The target is a PRC-barrel domain-containing protein from Nitrososphaerota.

Target sequence: MDWKEISNSKKVVRASDQRLCGNVFAEYNENIIVIQGVEIKSREYMIPKSKVDHYDGKEVYLSIPYDKLSEFDF

Starting antibody Fv, with heavy (HC) and light (LC) chains each numbered sequentially: VH: EVQLVQSGAEVKKPGASVKVSCKASGFTFTDDYMHWVRQRPGQGLEWIGWILLRLGWIMFDPKFQGKARITVDASISTAYLELSRLRSDDTAVYYCSRYGLKYWGQGTLVTVSS VL: AVVMTQTPLSLPVTLGQPASISCKSSQSLLESDGDNKVNWFQQRPGQSPKRLIYLGSKRDSGVPDRFSGSGSGTDFTLKISRVEAEDLGVYYCWQGFNLLGTFGQGTKLEIK

Predicted starting complex, target first:
């Protein structure tokens, strides 16, 4: 999986239930940093790469459901 | 209540740099993003970039990458926009804004002329 | 980057009549929570912009109920049910959905 391309292109991230999580802002060690929205108060997540299910060349899909994103707040 | 107060107007020559300040007052300075927006004479709003104040992370519109810098002095609740290698078409009012562009500074006119 | 296209760029109106301003995005701004991530702004001559509508349809406090926002996906509308003299100015749509903010070109509301 090309983490540099994903990070530099700020790819969209979706949960396992297809709900929008935000965009990849950066790669950090064994994690990706995901930021959701800048129109209102920010939400930032540190998602382990092990929680990424696949990348289809356009969007990143997590193996966790949206309701569990709060466990990765930082 | 959040209040954003910007530094005063600047007159610069082409090739110079300018640093505009934006002092936030109200609750927590590091609570969200601070955005910078410009408006050239007779033209619309152009988004420049943001800083996530808590983490110091910055994004720019590609048009301003390498042209603009954003810095912060959290001890005085102040952010700065610096523009380098000024050209006459950088003449504009520069705004800071917070909380999804709900709160706006009063604007800072930067005039670049020879 | 997301492109926001406003129409019309100039809108002459008669006081007391409705006005409608369109904004189209180059990609969907509909979030999984059902909100369209579009904000609308009013700028009166010589003033800083003022946010009117956030998340597609929600009015900020103090914004008159004659202003309403609607839309779906890529097509968004700001409506003024009855234009008043103080509504003179320029209106912008904006999105910050994909980490980069983008304004529409603006629509100048002119009262005859």
């Amino acid at each position: 999986m090309d983490w540099k391309e994903i990070s530099n292109s700020k790819k969209v991230v979706r949960a396992s239930d297809q709900r929008l999580c935000g965009n990849v802002f950066a790669e950090y060690n064994e994690n990706i940093i995901v930021i959701q929205g800048v129109e209102i108060k920010s939400r930032e997540y540190m998602i382990p790469k092990s929680k990424v299910d696949h990348y289809d060349g356009k969007e990143v899909y997590l193996s966790i459901p949206y309701d569990k994103l709060s466990e990765f707040d930082f | 209540e959040v209040q954003l107060v910007q530094s005063g107007a600047e007159v610069k020559k082409p090739g110079a740099s300018v640093k505009v300040s934006c002092k936030a007052s109200g609750f927590t300075f590091t609570d969200d993003y601070m955005h910078w927006v410009r408006q050239r004479p007779g033209q619309g709003l152009e988004w420049i970039g943001w800083i996530l104040l808590r983490l110091g992370w910055i994004m720019f519109d590609p048009k301003f990458q390498g042209k603009a810098r954003i810095t912060v002095d959290a001890s005085i609740s102040t952010a700065y926009l610096e523009l380098s290698r000024l050209r006459s078409d950088d003449t504009a009012v520069y705004y800071c804004s917070r909380y999804g562009l709900k709160y706006w500074g009063q604007g800072t006119l930067v005039t670049v002329s020879s | 980057a997301v492109v926001m296209t406003q129409t019309p760029l100039s809108l002459p109106v008669t006081l007391g009549q409705p006005a409608s301003i369109s904004c189209k995005s180059s990609q969907s701004l509909l979030e999984s929570d059902g909100d369209n991530k579009v904000n609308w702004f009013q700028q009166r001559p010589g003033q800083s912009p003022k946010r009117l509508i956030y998340l597609g349809s929600k009015r900020d406090s103090g914004v008159p109920d004659r202003f309403s926002g609607s839309g779906s996906g890529t097509d968004f509308t700001l409506k003024i049910s009855r234009v008043e003299a103080e509504d003179l100015g320029v209106y912008y749509c904006w999105q910050g959905f994909n980490l980069l903010g983008t304004f529409g070109q603006g629509t100048k509301l002119e009262i005859k």

All structures and binding effects described here were computed, and none was measured.

The first variant made the substitution LC Leu55→Arg in CDR-L2, where the leucine lay against target Ile40. It was predicted to bind worse than the starting design. The arginine formed a salt bridge with target Glu39, but the Ile40 contact disappeared, as did the packing of LC Lys37 and LC Trp94 against Glu39. The new charge pair probably could not repay that lost packing.

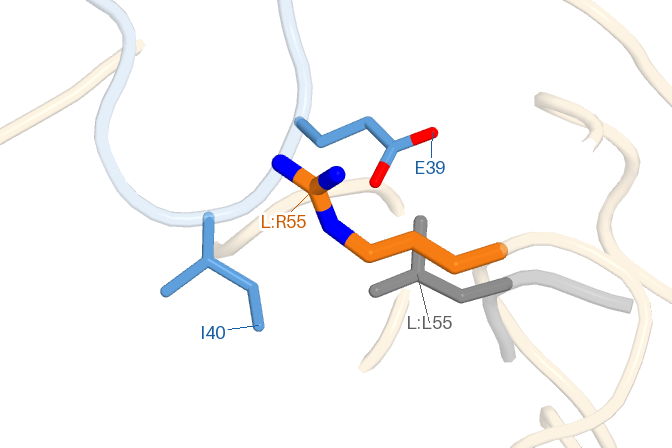
LC Leu55→Arg beside target Glu39 and Ile40, with the old side chain gray, the new one orange and target residues blue. Each close-up shows one of several predicted models, with close polar atoms joined by dashes; the text follows the consensus of the predictions, so the two can differ.

HC Asp31→Ser, LC Leu55→Ile and LC Leu99→Thr were tried together. Asp31 had paired with target Lys41, Leu55 had touched Ile40, and Leu99 had nestled among Lys10, Asn23, Phe25 and Ile35. The modelled interface deteriorated sharply. Ile55 retained its contact, but Ser31 found no steady partner and the smaller, more polar Thr99 reached only target Ile35. Either loss could have contributed.

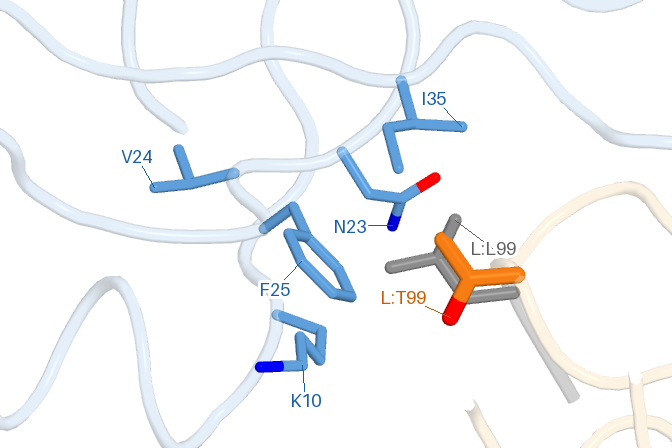
LC Leu99→Thr with target Lys10, Asn23, Val24, Phe25 and Ile35.

Another variant combined HC Leu52→Ile, HC Arg54→Ile and HC Tyr99→His. Leu52 had rested on target Glu44, Arg54 had bonded to Glu44 and the Phe74 backbone, and Tyr99 had grazed Ile40. This scored below the starting design. Ile52 touched target Ile35 and Glu44, and His99 stayed marginal, while Ile54 had no lasting contact. Losing arginine's salt bridge and hydrogen bond was a plausible cause.

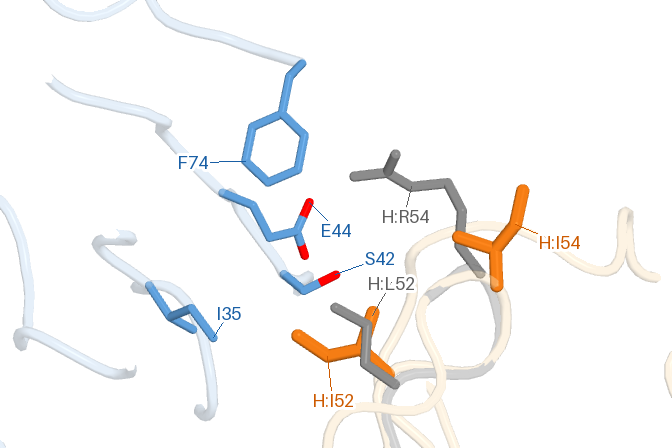
HC Leu52→Ile and HC Arg54→Ile with target Ile35, Ser42, Glu44 and Phe74.

Next came HC Trp50→Ile, HC Met59→Ile and LC Gly96→Tyr. Trp50 had covered target Phe25 and Val38, Met59 had met Lys10 and Phe25, and Gly96 had sat just within reach of Val38 and Glu39. The variant was predicted to bind far worse. It could not be placed reliably on the target, so its contacts offered no explanation.

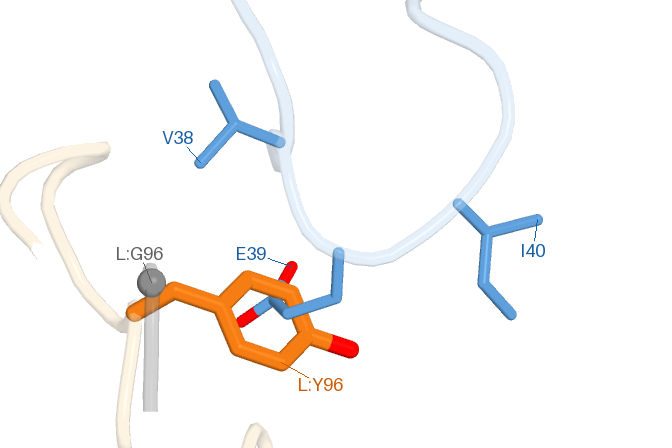
LC Gly96→Tyr, overlaid on the earlier design's pose, with target Val38, Glu39 and Ile40.

HC Tyr33→Trp, LC Tyr54→Trp and LC Gly96→Asp replaced residues that had touched target Val38 and Ser42, lain on Ile40, and skimmed Val38 and Glu39, respectively. The score was essentially unchanged. Trp33 reached target Ile35 and Glu39 and hydrogen-bonded to Ser42, whereas Trp54 made no stable contact. Asp96 packed against target Val38 but sat near the like-charged Glu39. Gains and losses may have cancelled.

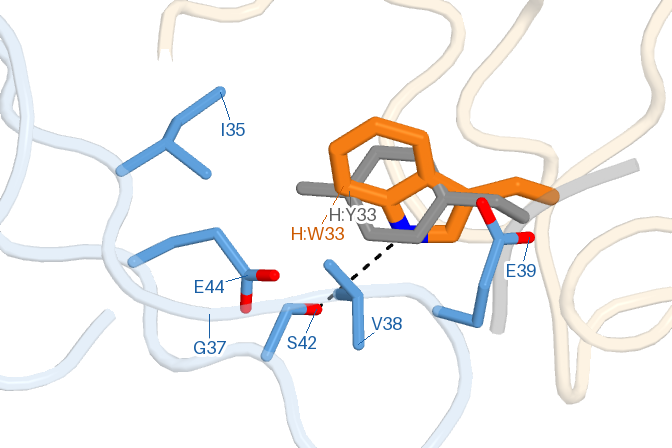
HC Tyr33→Trp with target Ile35, Gly37, Val38, Glu39, Ser42 and Glu44.

LC Gly96→Lys was then tested alone, at the same CDR-L3 position beside target Val38 and Glu39. Predicted binding was much weaker, and no dependable pose emerged. Although lysine could in principle pair with Glu39, its long side chain may not have fitted where the shorter aspartate had.

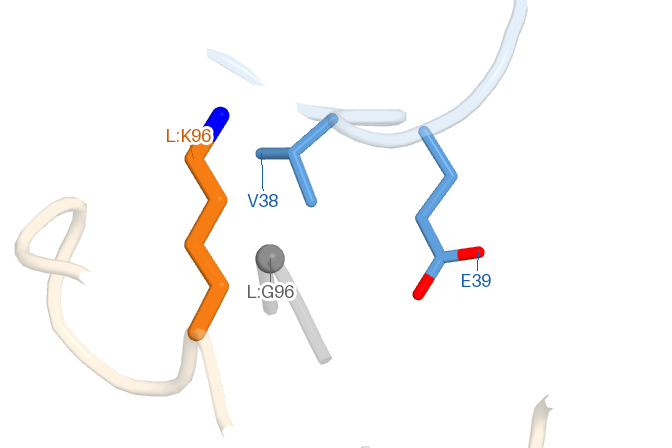
LC Gly96→Lys with target Val38 and Glu39.

The substitutions LC Ser32→Thr, LC Phe97→Ile and LC Asn98→Tyr altered side chains that had met target Arg19, leaned on Leu20 and brushed Asn23, respectively. The variant scored level with the starting design. Thr32 and Ile97 preserved the old contacts, and Tyr98 lay against target Val12 and Leu20. The added aromatic surface brought no evident net benefit.

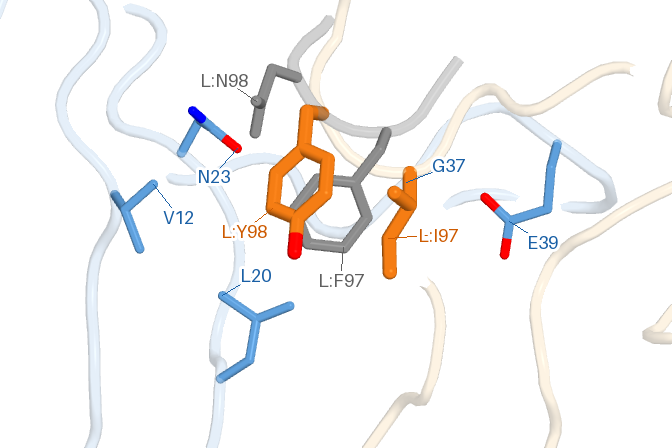
LC Phe97→Ile and LC Asn98→Tyr with target Val12, Leu20, Asn23, Gly37 and Glu39.

HC Tyr33→Val, HC Gly100→Leu and LC Glu31→Trp followed. Tyr33 had contacted target Val38 and Ser42, Gly100 had bordered the Val38–Ile40 loop, and Glu31 had touched Leu20. The combination was expected to hurt considerably. Trp31 spread over target Leu20, Gly22 and Gln36, but Val33 lost Ser42 and Leu100 pressed against Glu39. HC His35 and LC Leu55 also lost their hold on the loop, suggesting that its fit was disturbed.

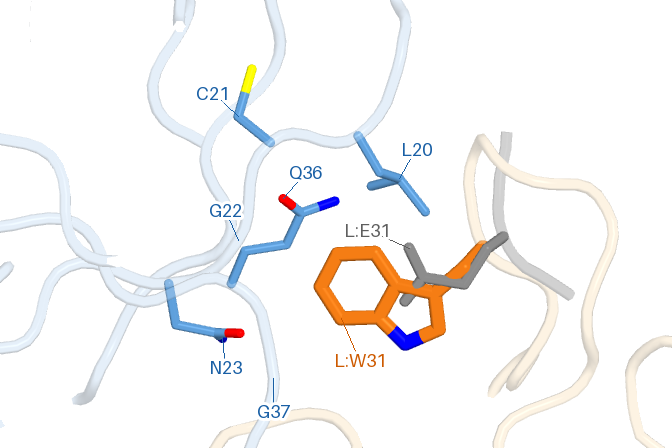
LC Glu31→Trp with target Leu20, Gly22, Gln36 and Gly37.

LC Ser32→Thr returned with LC Phe97→Val and LC Asn98→Gly, at the positions facing target Arg19, Leu20 and Asn23. Predicted binding hardly moved. Thr32 still met target Arg19, while Val97 and Gly98 made only glancing contacts. At this stage the side chains at LC 97 and 98 apparently mattered little.

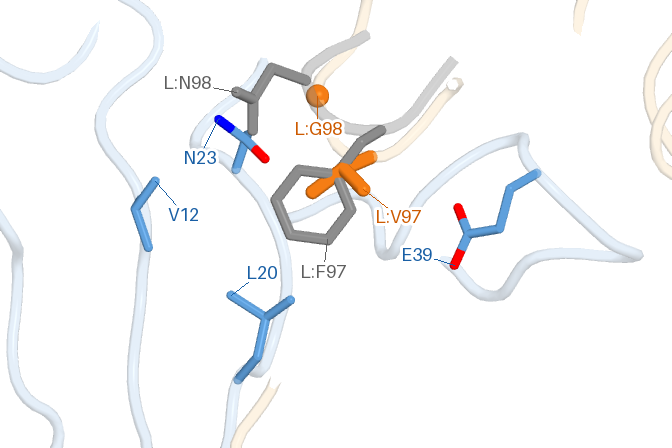
LC Phe97→Val and LC Asn98→Gly with target Val12, Leu20, Asn23 and Glu39.

HC Leu55→His and HC Trp57→Leu in CDR-H2 were paired with LC Lys37→Tyr in CDR-L1. Leu55 had touched target Phe74, Trp57 had spanned Phe25, Ile33, Ile35 and Phe74, and Lys37 had lain against Glu39. The modelled interface improved, making this the best design so far. His55 touched target Glu44 and Phe74 and hydrogen-bonded to the Phe74 backbone, Leu57 kept only Phe25, and Tyr37 settled on Gly37. LC Ser32 gained contacts with the target's Arg19 backbone and Tyr66, although the salt bridge from HC Asp31 was lost. Better seating of CDR-L1 may have outweighed the reduced hydrophobic coverage.

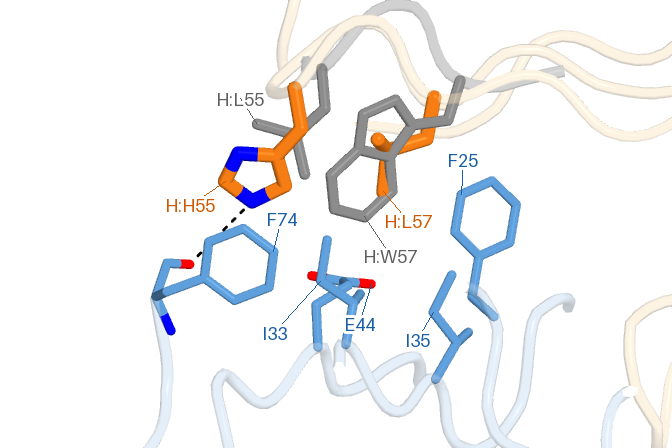
HC Trp57→Leu and HC Leu55→His with target Phe25, Ile33, Ile35, Glu44 and Phe74.

On this new background, HC His55→Leu reverted the residue bonded to the target's Phe74 backbone. The variant scored about the same as the best design so far, so histidine stayed. Leucine still packed against target Glu44 and Phe74, and HC Arg54 took back the hydrogen bond. The preceding gain therefore probably came from HC Leu57, LC Tyr37 or both.

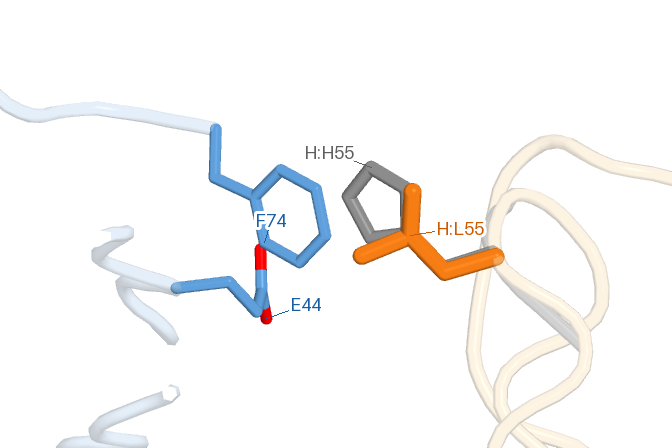
HC His55→Leu with target Glu44 and Phe74.

LC Glu31→Tyr replaced a residue that by now hydrogen-bonded to target Gln36. This variant was predicted to bind more tightly and became the best design so far. The ring lay across target Leu20, Gly22 and Gln36, and the tyrosine hydrogen-bonded to the Gly37 backbone, while LC Asp33 picked up a bond to Gln36. A flat side chain with a polar tip seemed to suit this patch of hydrophobic surface and accessible backbone.

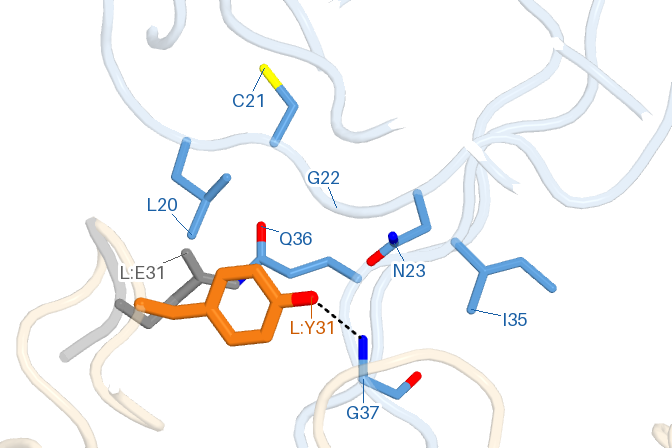
LC Glu31→Tyr with target Leu20, Gly22, Gln36 and Gly37.

HC Gly100→Asp, LC Phe97→Val and LC Leu99→Ile were then introduced. Gly100 had skirted target Glu39 and Ile40, Phe97 had rested on Leu20, and Leu99 had contacted Lys10, Asn23, Phe25 and Ile35. The result scored far below the best design so far. Asp100 sat against target Glu39, Val97 left Leu20, and Ile99 lost Lys10 and Ile35. Charge repulsion and poorer packing were both likely contributors.

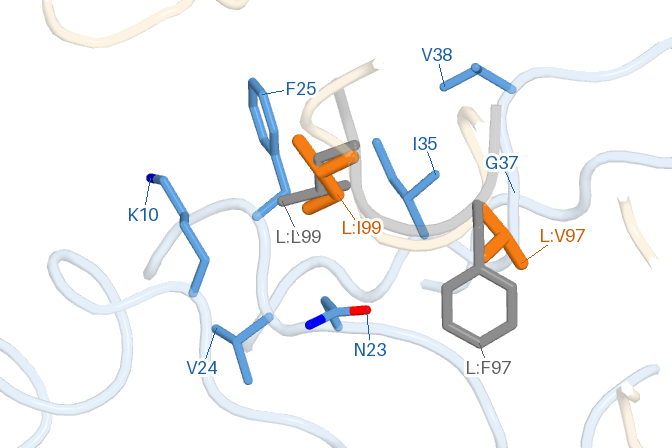
LC Leu99→Ile and LC Phe97→Val with target Lys10, Asn23, Phe25, Ile35 and Gly37.

A further variant carried HC Leu52→Asn, LC Tyr54→Met and LC Leu99→Met. Leu52 had packed against target Glu44, Tyr54 had only grazed Ile40, and Leu99 had occupied the patch around Phe25. The modelled interface was neither better nor worse. Asn52 and Met54 contributed little contact, but Met99 kept all of leucine's partners and added target Val24. Flexible methionine appeared to fill this site better than the β-branched threonine or isoleucine.

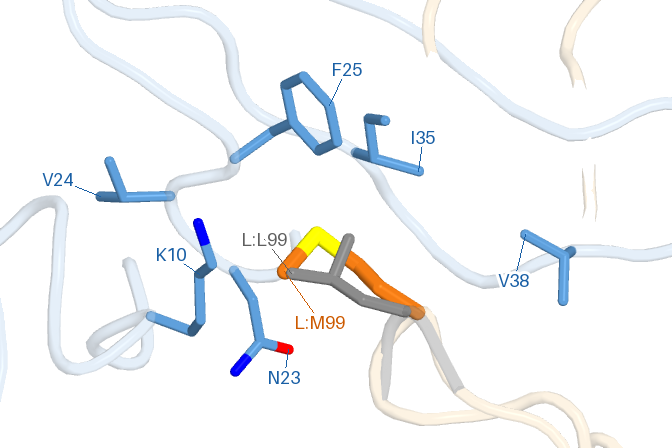
LC Leu99→Met with target Lys10, Asn23, Val24, Phe25 and Ile35.

HC Leu57→Ile changed only the branching of a side chain resting on target Phe25. It was predicted to bind more weakly. Isoleucine still touched Phe25, and the distant hydrogen bond between LC Asp33 and target Gln36 disappeared. The local contacts did not explain the decline.

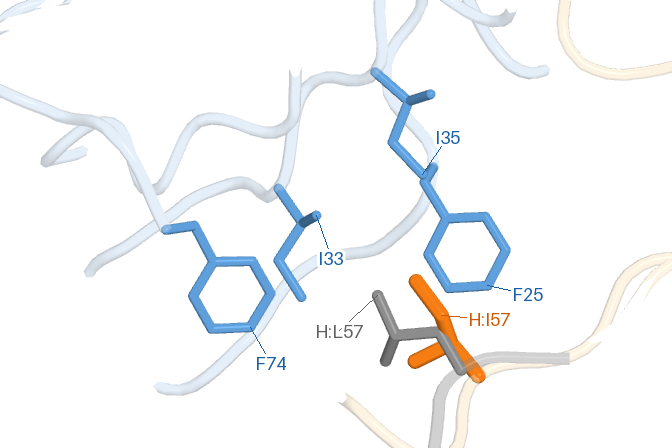
HC Leu57→Ile with target Phe25, Ile33, Ile35 and Phe74.

HC Gly100→Tyr, LC Ser32→Lys and LC Gly96→Ala each enlarged a small residue. Gly100 had lain near target Glu39 and Ile40, Ser32 had hydrogen-bonded to Arg19 and Leu20 and touched Tyr66, and Gly96 had shared a backbone hydrogen bond with Val38. Together they were expected to hurt badly. Tyr100 engaged target Val38 and Glu39, but Lys32 held only Tyr66 and Ala96 lost the backbone bond. The pose shifted, and HC Tyr33 let go of target Val38 and Glu44. The added bulk probably prevented the earlier close fit.

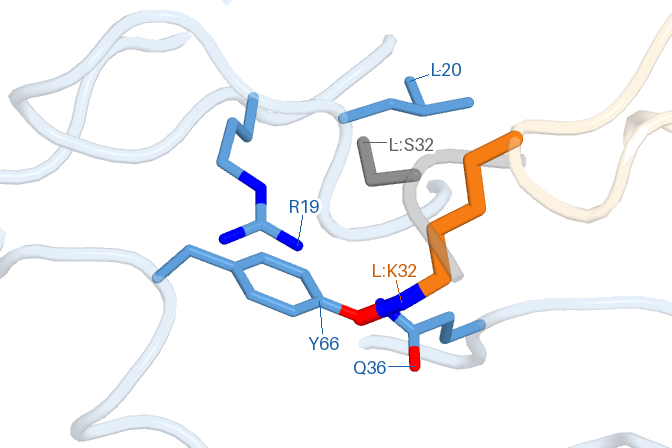
LC Ser32→Lys with target Arg19, Leu20, Gln36 and Tyr66.

HC Tyr99→Arg, LC Leu30→Val and LC Tyr31→Glu were tried together. Tyr99 had packed against target Ile40, Leu30 had brushed Leu20, and Tyr31 had covered Leu20, Gly22 and Gln36 while bonding to Gly37. The variant scored above the best design so far and replaced it. Arg99 had no steady target contact and Val30 remained peripheral. The restored Glu31, however, now formed a salt bridge with target Lys41, and LC Asp33 paired with Arg19 and Arg43. This charge matching may have driven the gain. Since tyrosine had earlier outscored glutamate, the preference at LC 31 probably depended on the accompanying substitutions.

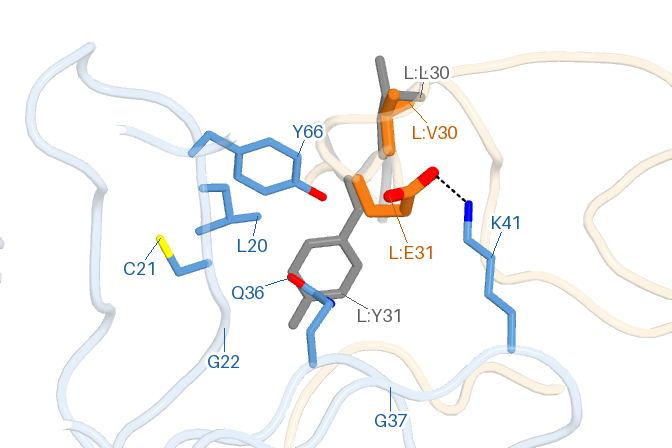
LC Tyr31→Glu and LC Leu30→Val with target Leu20, Gln36, Gly37, Lys41 and Tyr66.

That variant was the best overall and was predicted to bind far better than the start, with a confidently modelled interface. It carried HC Leu55→His, HC Trp57→Leu, HC Tyr99→Arg, LC Leu30→Val and LC Lys37→Tyr.

Final sequence: VH: EVQLVQSGAEVKKPGASVKVSCKASGFTFTDDYMHWVRQRPGQGLEWIGWILLRHGLIMFDPKFQGKARITVDASISTAYLELSRLRSDDTAVYYCSRRGLKYWGQGTLVTVSS VL: AVVMTQTPLSLPVTLGQPASISCKSSQSLVESDGDNYVNWFQQRPGQSPKRLIYLGSKRDSGVPDRFSGSGSGTDFTLKISRVEAEDLGVYYCWQGFNLLGTFGQGTKLEIK

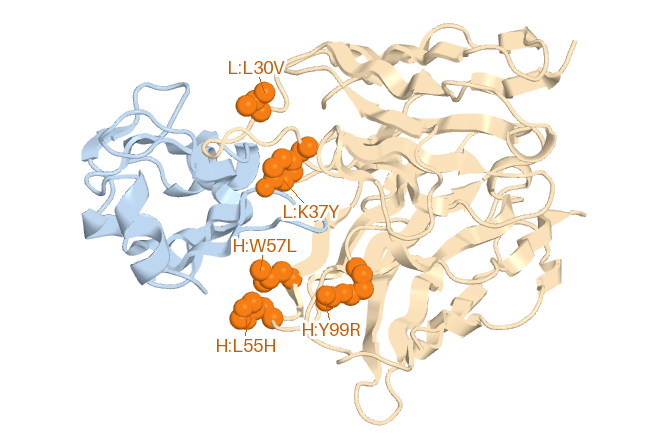
The final complex, with the target pale blue, the binder pale orange and side chains that differ from the start as orange spheres.

The predictions favor a binder that fits closely around the target's Gly37–Lys41 loop. HC Tyr33, HC His35 and HC Trp50 enclosed target Val38, LC Gly96 and LC Phe97 made backbone hydrogen bonds to the loop, LC Tyr37 lay along it, and LC Leu55 covered Ile40. Beside it, the target's Phe25 and Ile35 patch suited hydrophobic side chains, with leucine preferred to isoleucine at HC 57 and leucine or methionine at LC 99.

The modelled interface also favored matched charges and small polar anchors. LC Glu31, Asp33 and Asp35 faced the basic group of target Arg19, Lys41 and Arg43, HC Arg54 paired with target Glu44, and LC Ser32 bonded to the target backbone at Arg19 and Leu20.

The predictions argue against lysine at LC 96 and against trading the packing of LC Leu55 for a salt bridge. Less certainly, because those substitutions came in groups, they discourage replacing HC Gly100, removing HC Arg54, or placing β-branched residues at LC 99.